Target, guanine deaminase from Pseudovibrio: MSNTELELHHQRMKSLVAYTATSMETPYPSPFGGAVYSADGELLAQAYDSVIRECDPTCHGEINAIRLASKTHKTRSFVGGILYSTCEPCAMCMAATVWAGFDTLVFGAYTNEDATHFWPQEMDLRARDVAKHMVERPKIEIFEGIERESCQQLFTECAAAHKRLGIEI

Starting nanobody, numbered sequentially along the chain: QLQLVESGGGLVQAGGSLRLSCTASGSTVLMGWFRQGPGKEREFVASILVKSGRTYYVDSVKGRFTISRDNAKNTLYLQMNSLKSEDTAVYYCAAAFMPGPTAIYHWGKGTRVTVSS

The two are predicted to dock like this:
């Protein structure tokens, strides 16, 4: 792992954090952003969680980003690609990341250590646990804690936005 | 048609300053600057949330660059001070025009900044 690769992940995560923060200015604030990059380094899509807005429990930021990237670029496979997530993917999103063929996952905040202060966790199955069960291709490379403080701040901002909107979680 | 028009690039000596501008043809929710140096991938530089004014910067430019926006003119600025040779790049204005949970950036054509030593 080179210093240049870490710098790349930091600047891309900062960009995703900025995009995810636009949700705080909507009726459906969310701290959960995702972004899809191709092997060639192109940003194919970015998204944030829309579970409440769409009334769909699967519309996590990672899922929304994968779906938009697939539809826009007419592909179901992201070999050589990188998924960025502002928070450690849940088991659903991690499985989707593996099924989508990504070589690399980068995440910022941790589920148990950071997110549980704001959101109850549904499963005690971490992203690395899901990755251990990959059987037919090289294990996905995982970079964790990238821009962790900026990603943690999204939760604080979301809580403030919920208070402003009169929303109780 | 959504359009982003950049200006303000040029040649400047190390330690100098430049101010980039970008005018958007429609309402935006997020505006920012990216840059692409020789032989490098396009990288994030700074962004501003249009409604709140909150800003984000990559670490390498913090304290030297200031992003700002004139809401009345729908114009984004990047004040670049204490320029270094590694800031040499084509700078691209980028915007997300629609609020919503998914986005693809719209991009300007870019403006070249060259920092000589």
């Amino acid at each position: 792992m080179s210093n240049t690769e870490l710098e790349l992940h930091h600047q891309r995560m900062k960009s995703l954090v900025a995009y995810t923060a636009t949700s705080m200015e909507t009726p459906y604030p969310s701290p959960f952003g995702g972004a899809v990059y191709s092997a060639d380094g192109e940003l194919l899509a970015q998204a944030y969680d829309s579970v409440i807005r769409e009334c769909d429990p699967t519309c996590h930021g990672e899922i929304n980003a994968i779906r938009l990237a697939s539809k826009t670029h007419k592909t179901r496979s992201f070999v050589g690609g990188i998924l960025y997530s502002t928070c450690e993917p849940c088991a659903m999103c991690m499985a989707a990341t593996v099924w989508a063929g990504f070589d690399t996952l980068v995440f910022g905040a941790y589920t148990n250590e950071d997110a549980t202060h704001f959101w109850p966790q549904e499963m005690d199955l971490r992203a690395r646990d899901v990755a251990k069960h990959m059987v037919e291709r090289p294990k996905i490379e995982i970079f964790e804690g990238i821009e962790r403080e900026s990603c943690q701040q999204l939760f604080t901002e979301c809580a403030a936005a919920h208070k402003r909107l009169g929303i109780e979680i | 048609q959504l359009q982003l028009v950049e200006s303000g690039g040029g040649l400047v000596q190390a330690g100098g300053s430049l101010r980039l501008s970008c005018t958007a043809s429609g309402s935006t929710v997020l505006m920012g600057w990216f840059r692409q140096g020789p032989g490098k991938e396009r990288e994030f530089v700074a962004s501003i949330l249009v409604k709140s004014g909150r800003t984000y910067y990559v670490d390498s430019v913090k304290g030297r660059f200031t992003i700002s926006r004139d809401n009345a003119k729908n114009t984004l600025y990047l004040q670049m001070n204490s320029l270094k040779s590694e800031d040499t790049a084509v700078y691209y204005c980028a915007a997300a025009f629609m609020p919503g949970p998914t986005a693809i950036y719209h991009w300007g054509k870019g403006t070249r900044v060259t920092v000589s030593s």

All structures and binding effects described here are computed predictions, not experimental measurements.

## Variant 1: Y105N

Q: What happens when the nanobody's Y105 becomes asparagine?

A: Y105N is predicted to be highly deleterious. The tyrosine rests against target L43 and Q46, whereas the variant yields no reliable binding pose. Asparagine is probably too small and polar to cover that surface.

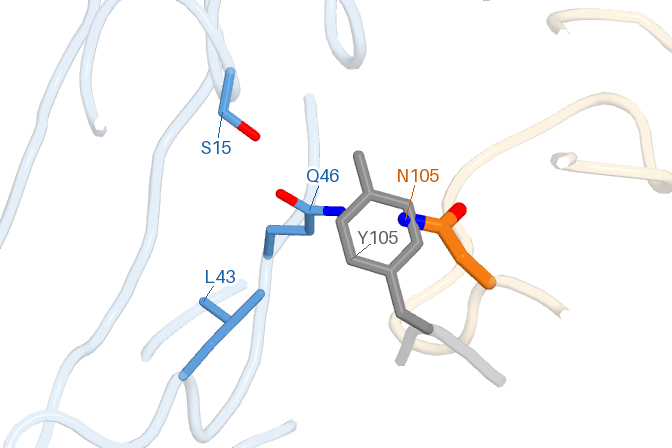
Y105N, with the old side chain in gray, the new one in orange, and target S15, L43 and Q46 in blue. Dashes in these pictures mark polar contacts in a single prediction; only those that persist from model to model count as bonds in the text.

## Variant 2: T102V

Q: How does valine compare with the similarly shaped threonine at binder position 102?

A: T102V ranks lower than the starting design. Both residues make a backbone hydrogen bond to target Y19 and touch target A47 and L68, although binder Y56 loses contact with target A21. Threonine's polarity may matter, but the local contacts do not explain the drop.

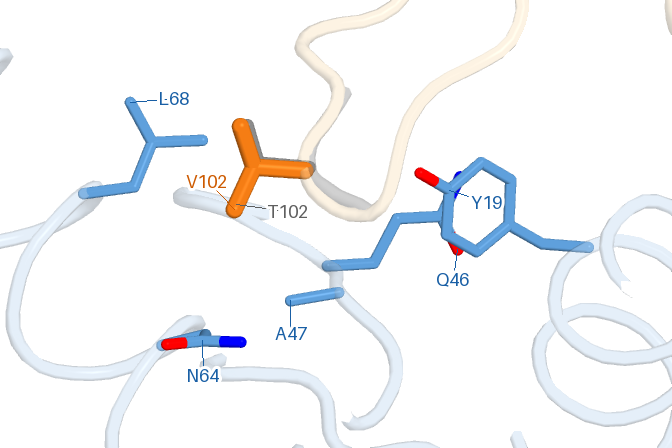
T102V among target Y19, A47, N64 and L68.

## Variant 3: S52R

Q: What does arginine do in place of binder S52?

A: S52R lowers predicted affinity. Serine hydrogen-bonds to target E25 through both backbone and side chain. Arginine trades those bonds for a salt bridge, but also approaches the positive charge of target R164. Binder L49 and Y56 lose contact with target E25 and A21, respectively. The salt bridge apparently cannot repay these costs.

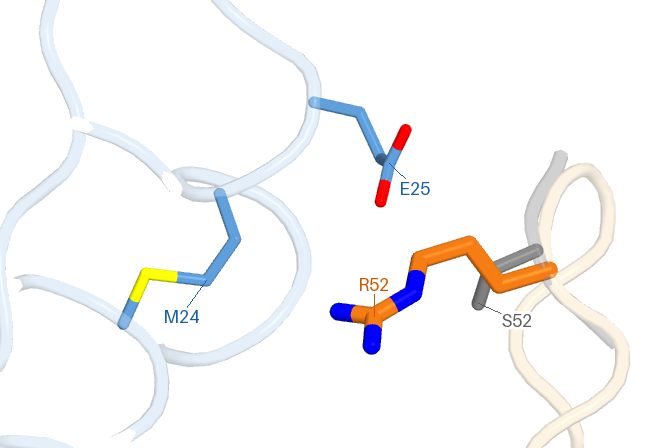
S52R beside target M24 and E25.

## Variant 4: T102R

Q: And arginine in place of binder T102?

A: T102R is predicted to be severely damaging. The model can no longer place the nanobody with confidence. A long, positive side chain may be hard to accommodate where threonine meets target A47 and L68.

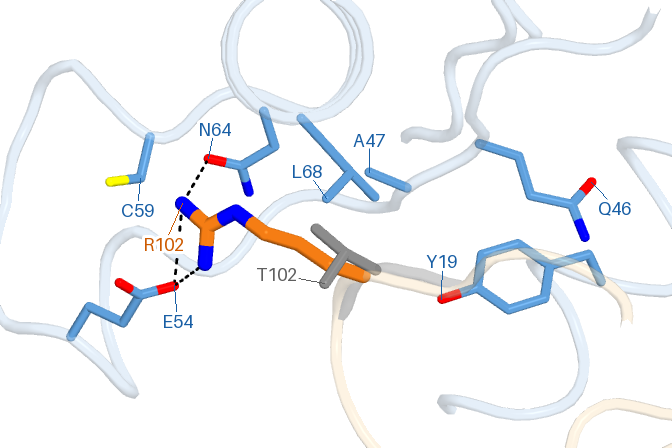
T102R with target Y19, A47, E54, N64 and L68.

## Variant 5: S52A

Q: What follows from removing the hydroxyl of binder S52?

A: S52A is predicted to be deleterious. Alanine only grazes target E25, without serine's hydrogen bonds, and binder Y56 loses target A21. Since both a larger and a smaller residue rank lower, the hydrogen bonding seems more important than size.

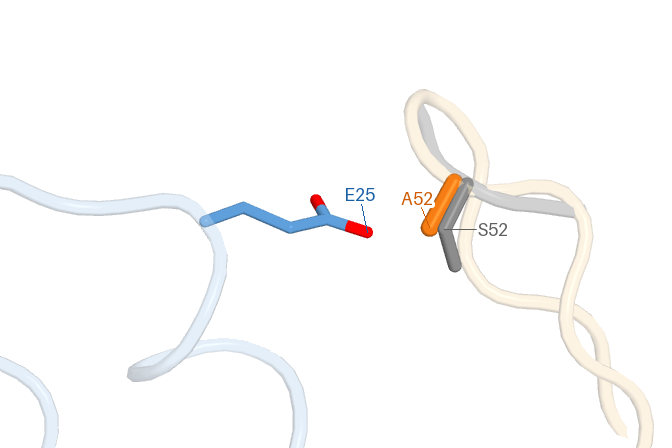
S52A next to target E25.

## Variant 6: Y56W

Q: How does the larger tryptophan fare in place of binder Y56?

A: Y56W is predicted to be neutral. Either ring lies against target V17, A18 and A21, while binder L49 loses contact with target E25. This helical patch appears to accept both aromatics. The starting design remains the running best.

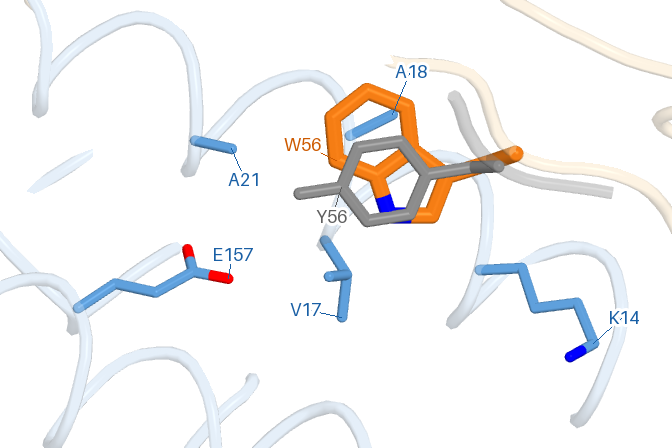
Y56W against target V17, A18 and A21.

## Variant 7: V29A

Q: What is the effect of trimming binder V29 to alanine?

A: V29A ranks far lower, with no dependable bound structure. Valine only brushes target T22 and E25, so direct contacts do not account for the loss. It may instead support the loop that presents binder L30 to the target.

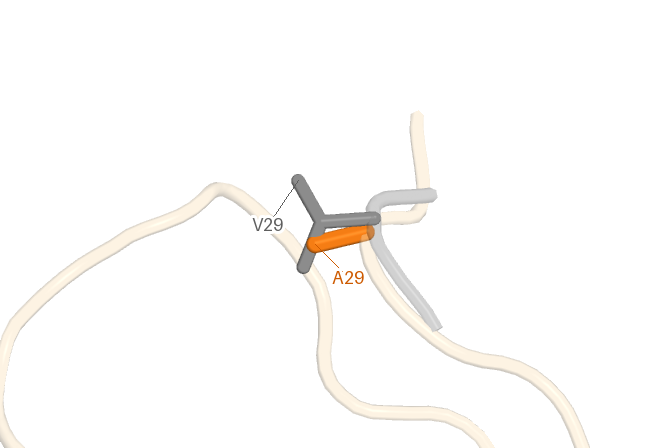
V29A, with no target residue near enough to draw.

## Variant 8: G100E

Q: What happens when binder G100 becomes glutamate?

A: G100E is predicted to be beneficial. The backbone hydrogen bonds to target Y19 and Y48 persist, and the new carboxylate forms a salt bridge with target R53. Binder P99 gains a backbone hydrogen bond to that arginine, and binder T102 reaches target N64. These gains seem to outweigh the contacts that binder L49 and Y56 lose with target E25 and A21. G100E is carried forward in the running best.

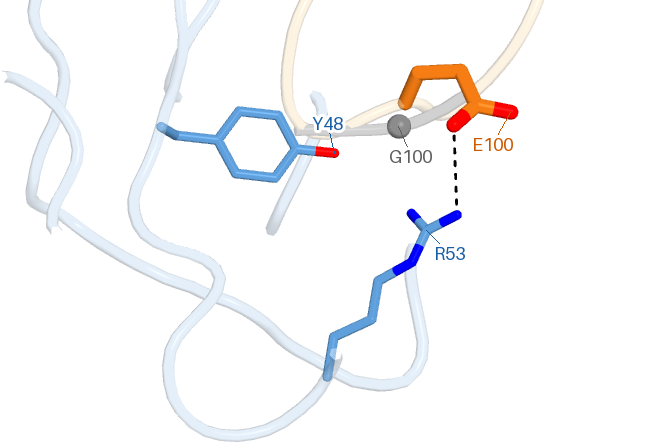
G100E beside target Y48 and R53.

## Variant 9: Y105H

Q: How does histidine serve in place of binder Y105?

A: With Y105H, predicted affinity is much lower than for the running best. As with asparagine, no convincing complex emerges. The surface at target L43 and Q46 seems to need tyrosine's larger ring, its hydroxyl, or both.

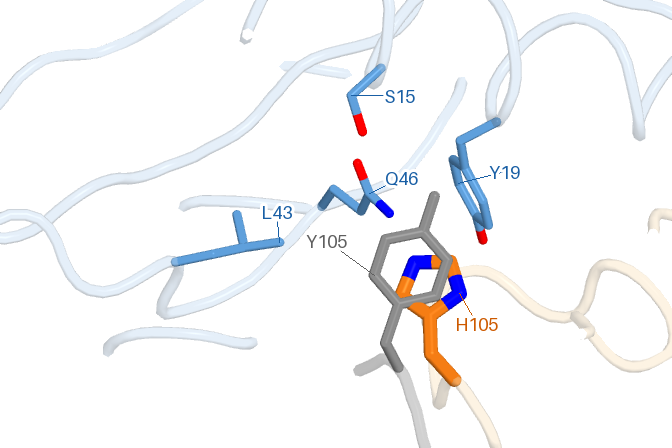
Y105H with target S15, Y19, L43 and Q46.

## Variant 10: T102E

Q: What does a negative charge do at binder position 102?

A: T102E is predicted to be tolerated, but brings no gain and is not kept. Glutamate still touches target A47, N64 and L68, though the backbone hydrogen bond to target Y19 disappears, as does the one from binder P99 to target R53. Alongside valine and arginine, this suggests a preference for polar side chains without positive charge.

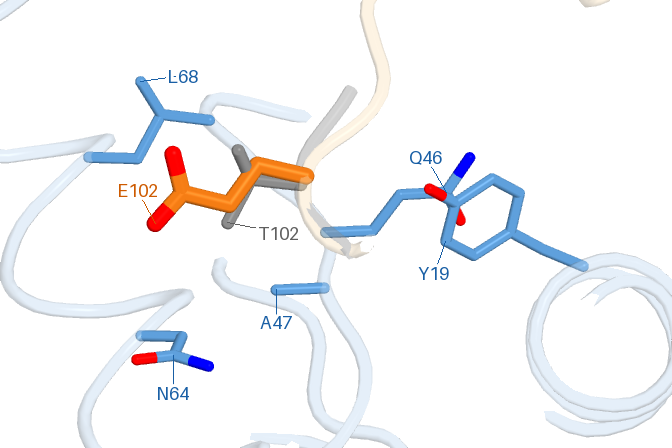
T102E among target Y19, A47, N64 and L68.

## Variant 11: S52H

Q: What if binder S52 becomes histidine?

A: S52H ranks below the running best. Histidine leans on target E25 without reproducing serine's hydrogen bonds. Arginine and alanine lose them too, making this the likely common cause.

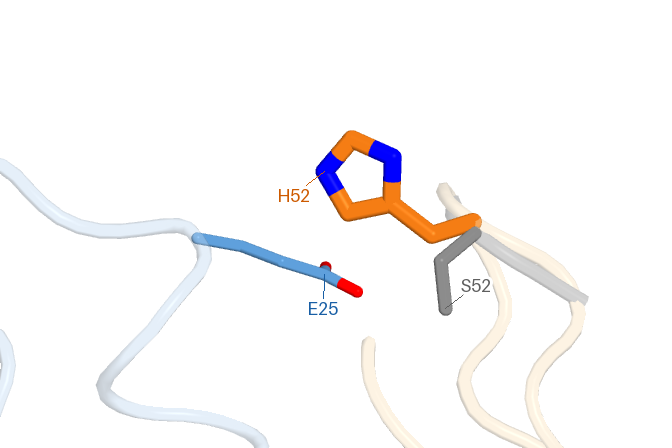
S52H next to target E25.

## Variant 12: E100D

Q: How does the shorter aspartate compare with binder E100?

A: E100D is predicted to be damaging. The charge is unchanged, yet the salt bridge to target R53 and the backbone hydrogen bond to target Y48 vanish. Binder T102 also loses its bond to target Y19. Glutamate's extra methylene probably supplies the necessary reach.

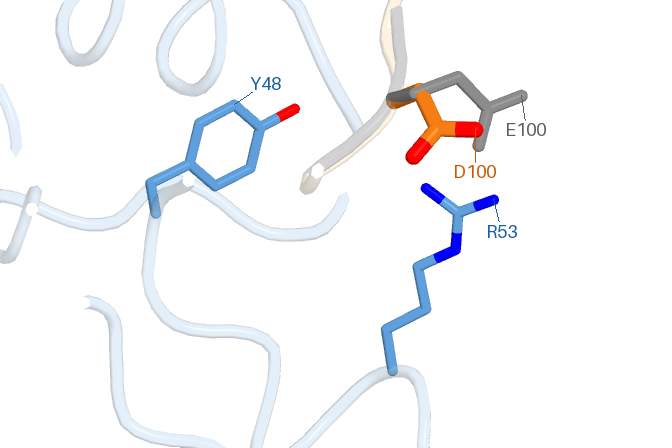
E100D beside target Y48 and R53.

## Variant 13: S47N

Q: What comes of replacing binder S47 with asparagine?

A: S47N is predicted to be strongly deleterious, leaving the binding pose uncertain. Serine makes only glancing contact with target A18, which explains little. There may simply be no room for a larger side chain.

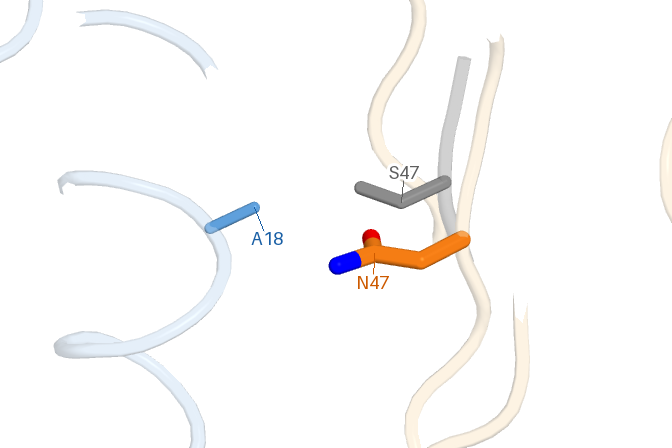
S47N near target A18.

## Variant 14: M98K

Q: What does lysine do in place of binder M98?

A: M98K ranks higher and joins G100E in the running best. Neither residue contacts the target consistently, so the contacts offer no explanation. An effect on loop conformation or overall charge is possible.

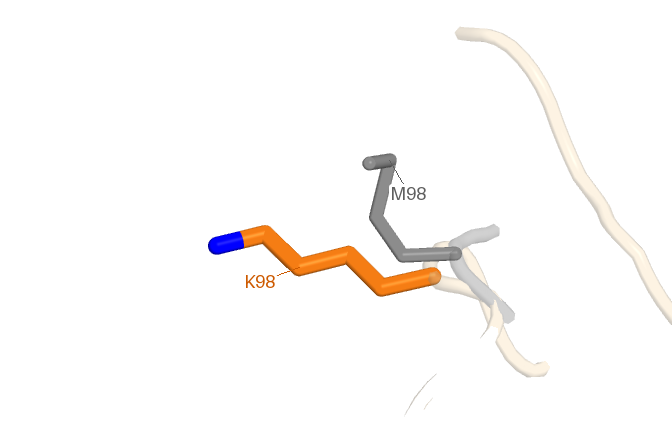
M98K, with no target residue close enough to show.

## Variant 15: R54D

Q: What happens when the charge of binder R54 is reversed?

A: R54D sharply lowers predicted affinity. Arginine lies against target E157 and forms a salt bridge with it, whereas aspartate finds no lasting partner and is probably repelled. The bridge between binder E100 and target R53 also disappears, suggesting a wider disturbance.

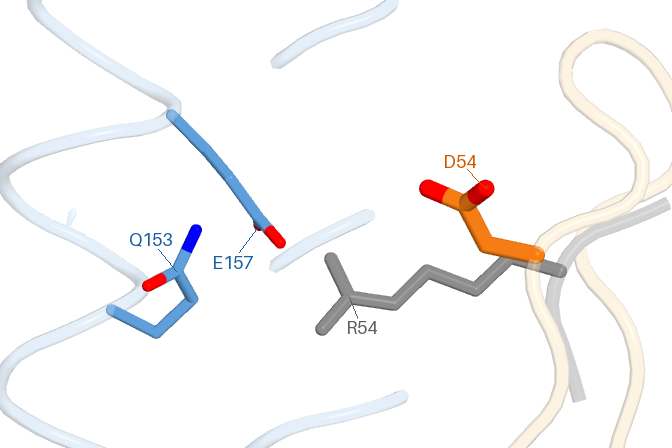
R54D with target Q153 and E157.

## Variant 16: A96I

Q: How does the bulkier isoleucine fare in place of binder A96?

A: A96I is predicted to be advantageous and enters the running best. Alanine scarcely reaches target Y19, but isoleucine packs against it, and binder P101 gains a backbone hydrogen bond to the same tyrosine. Filling this space with a hydrophobic group appears to outweigh a lost hydrogen bond between binder Y105 and target Q46.

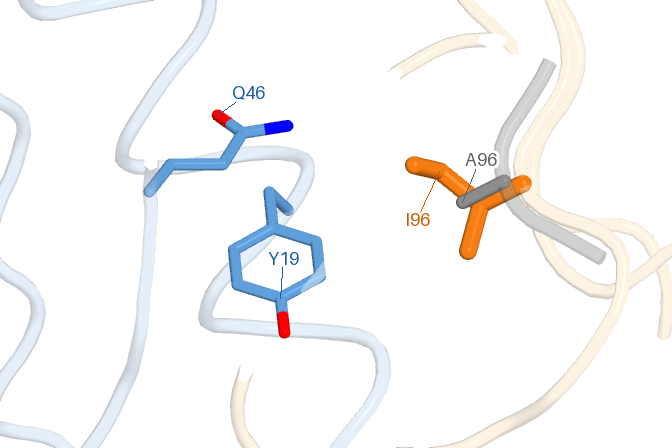
A96I beside target Y19 and Q46.

## Variant 17: L30F

Q: What does an aromatic ring do at binder position 30?

A: L30F is predicted to be neutral and is not kept. Phenylalanine retains leucine's contacts with target A18 and T22 but not Y19. Binder E100 and T102 lose their backbone hydrogen bonds to that tyrosine, and binder A103 stops touching it. New contacts from binder F44, L49 and R54 to target A18, E25 and E157, respectively, may compensate.

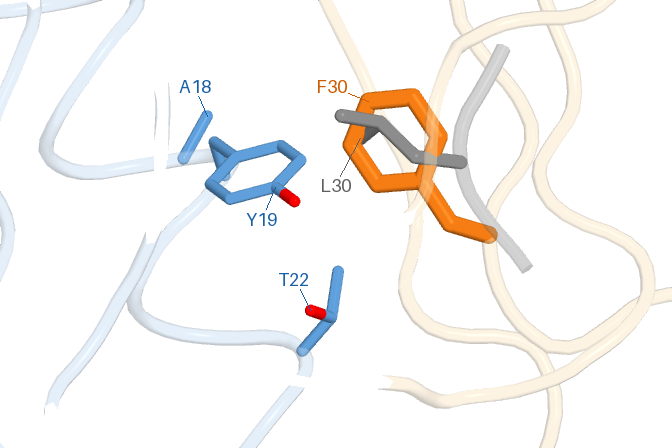
L30F against target A18, Y19 and T22.

## What the predictions favor

The best design carries the substitutions A96I/M98K/G100E and ranks far higher than the start, with a confidently predicted interface.

Final nanobody: QLQLVESGGGLVQAGGSLRLSCTASGSTVLMGWFRQGPGKEREFVASILVKSGRTYYVDSVKGRFTISRDNAKNTLYLQMNSLKSEDTAVYYCAAIFKPEPTAIYHWGKGTRVTVSS

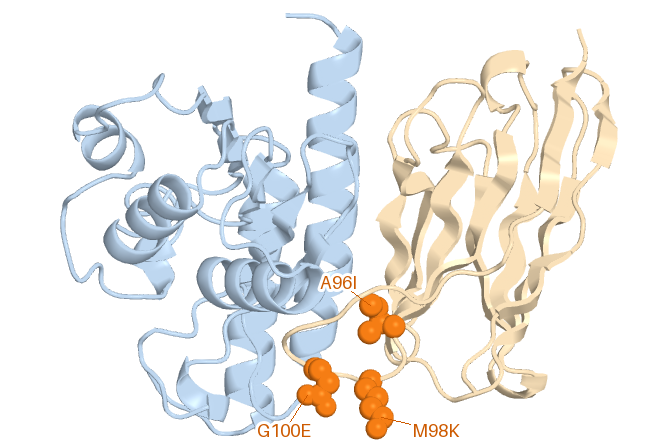
The final complex, with the target in pale blue, the binder in pale orange and the substituted side chains as orange spheres.

The predictions favor a binder that surrounds target Y19, with hydrophobic side chains at binder positions 30 and 96 and backbone hydrogen bonds from positions 100 to 102. In that loop, they prefer glutamate at 100 to reach target R53, threonine or glutamate at 102, and tyrosine at 105 to cover target L43 and Q46. Binder P101 and A103 pair their backbones with target Y48 and Q46. Lysine is preferred to methionine at 98, for unclear reasons.

Along the target's helices, the favored binder has serine at 52 to hydrogen-bond with target E25, an aromatic at 56 over target V17 and A18, and arginine at 54 opposite target E157. Binder F44 rests on target K14 and S15, while binder E41 and D59 form salt bridges with target R12 and K14, though no variant tests these positions.

The predictions argue against smaller polar residues at binder position 105, arginine or valine at 102, a shorter acid at 100, charge reversal at 54, and giving up the hydrogen bonds at 52. They also favor retaining binder V29 and S47, where even modest substitutions are predicted to be very damaging despite little direct contact with the target.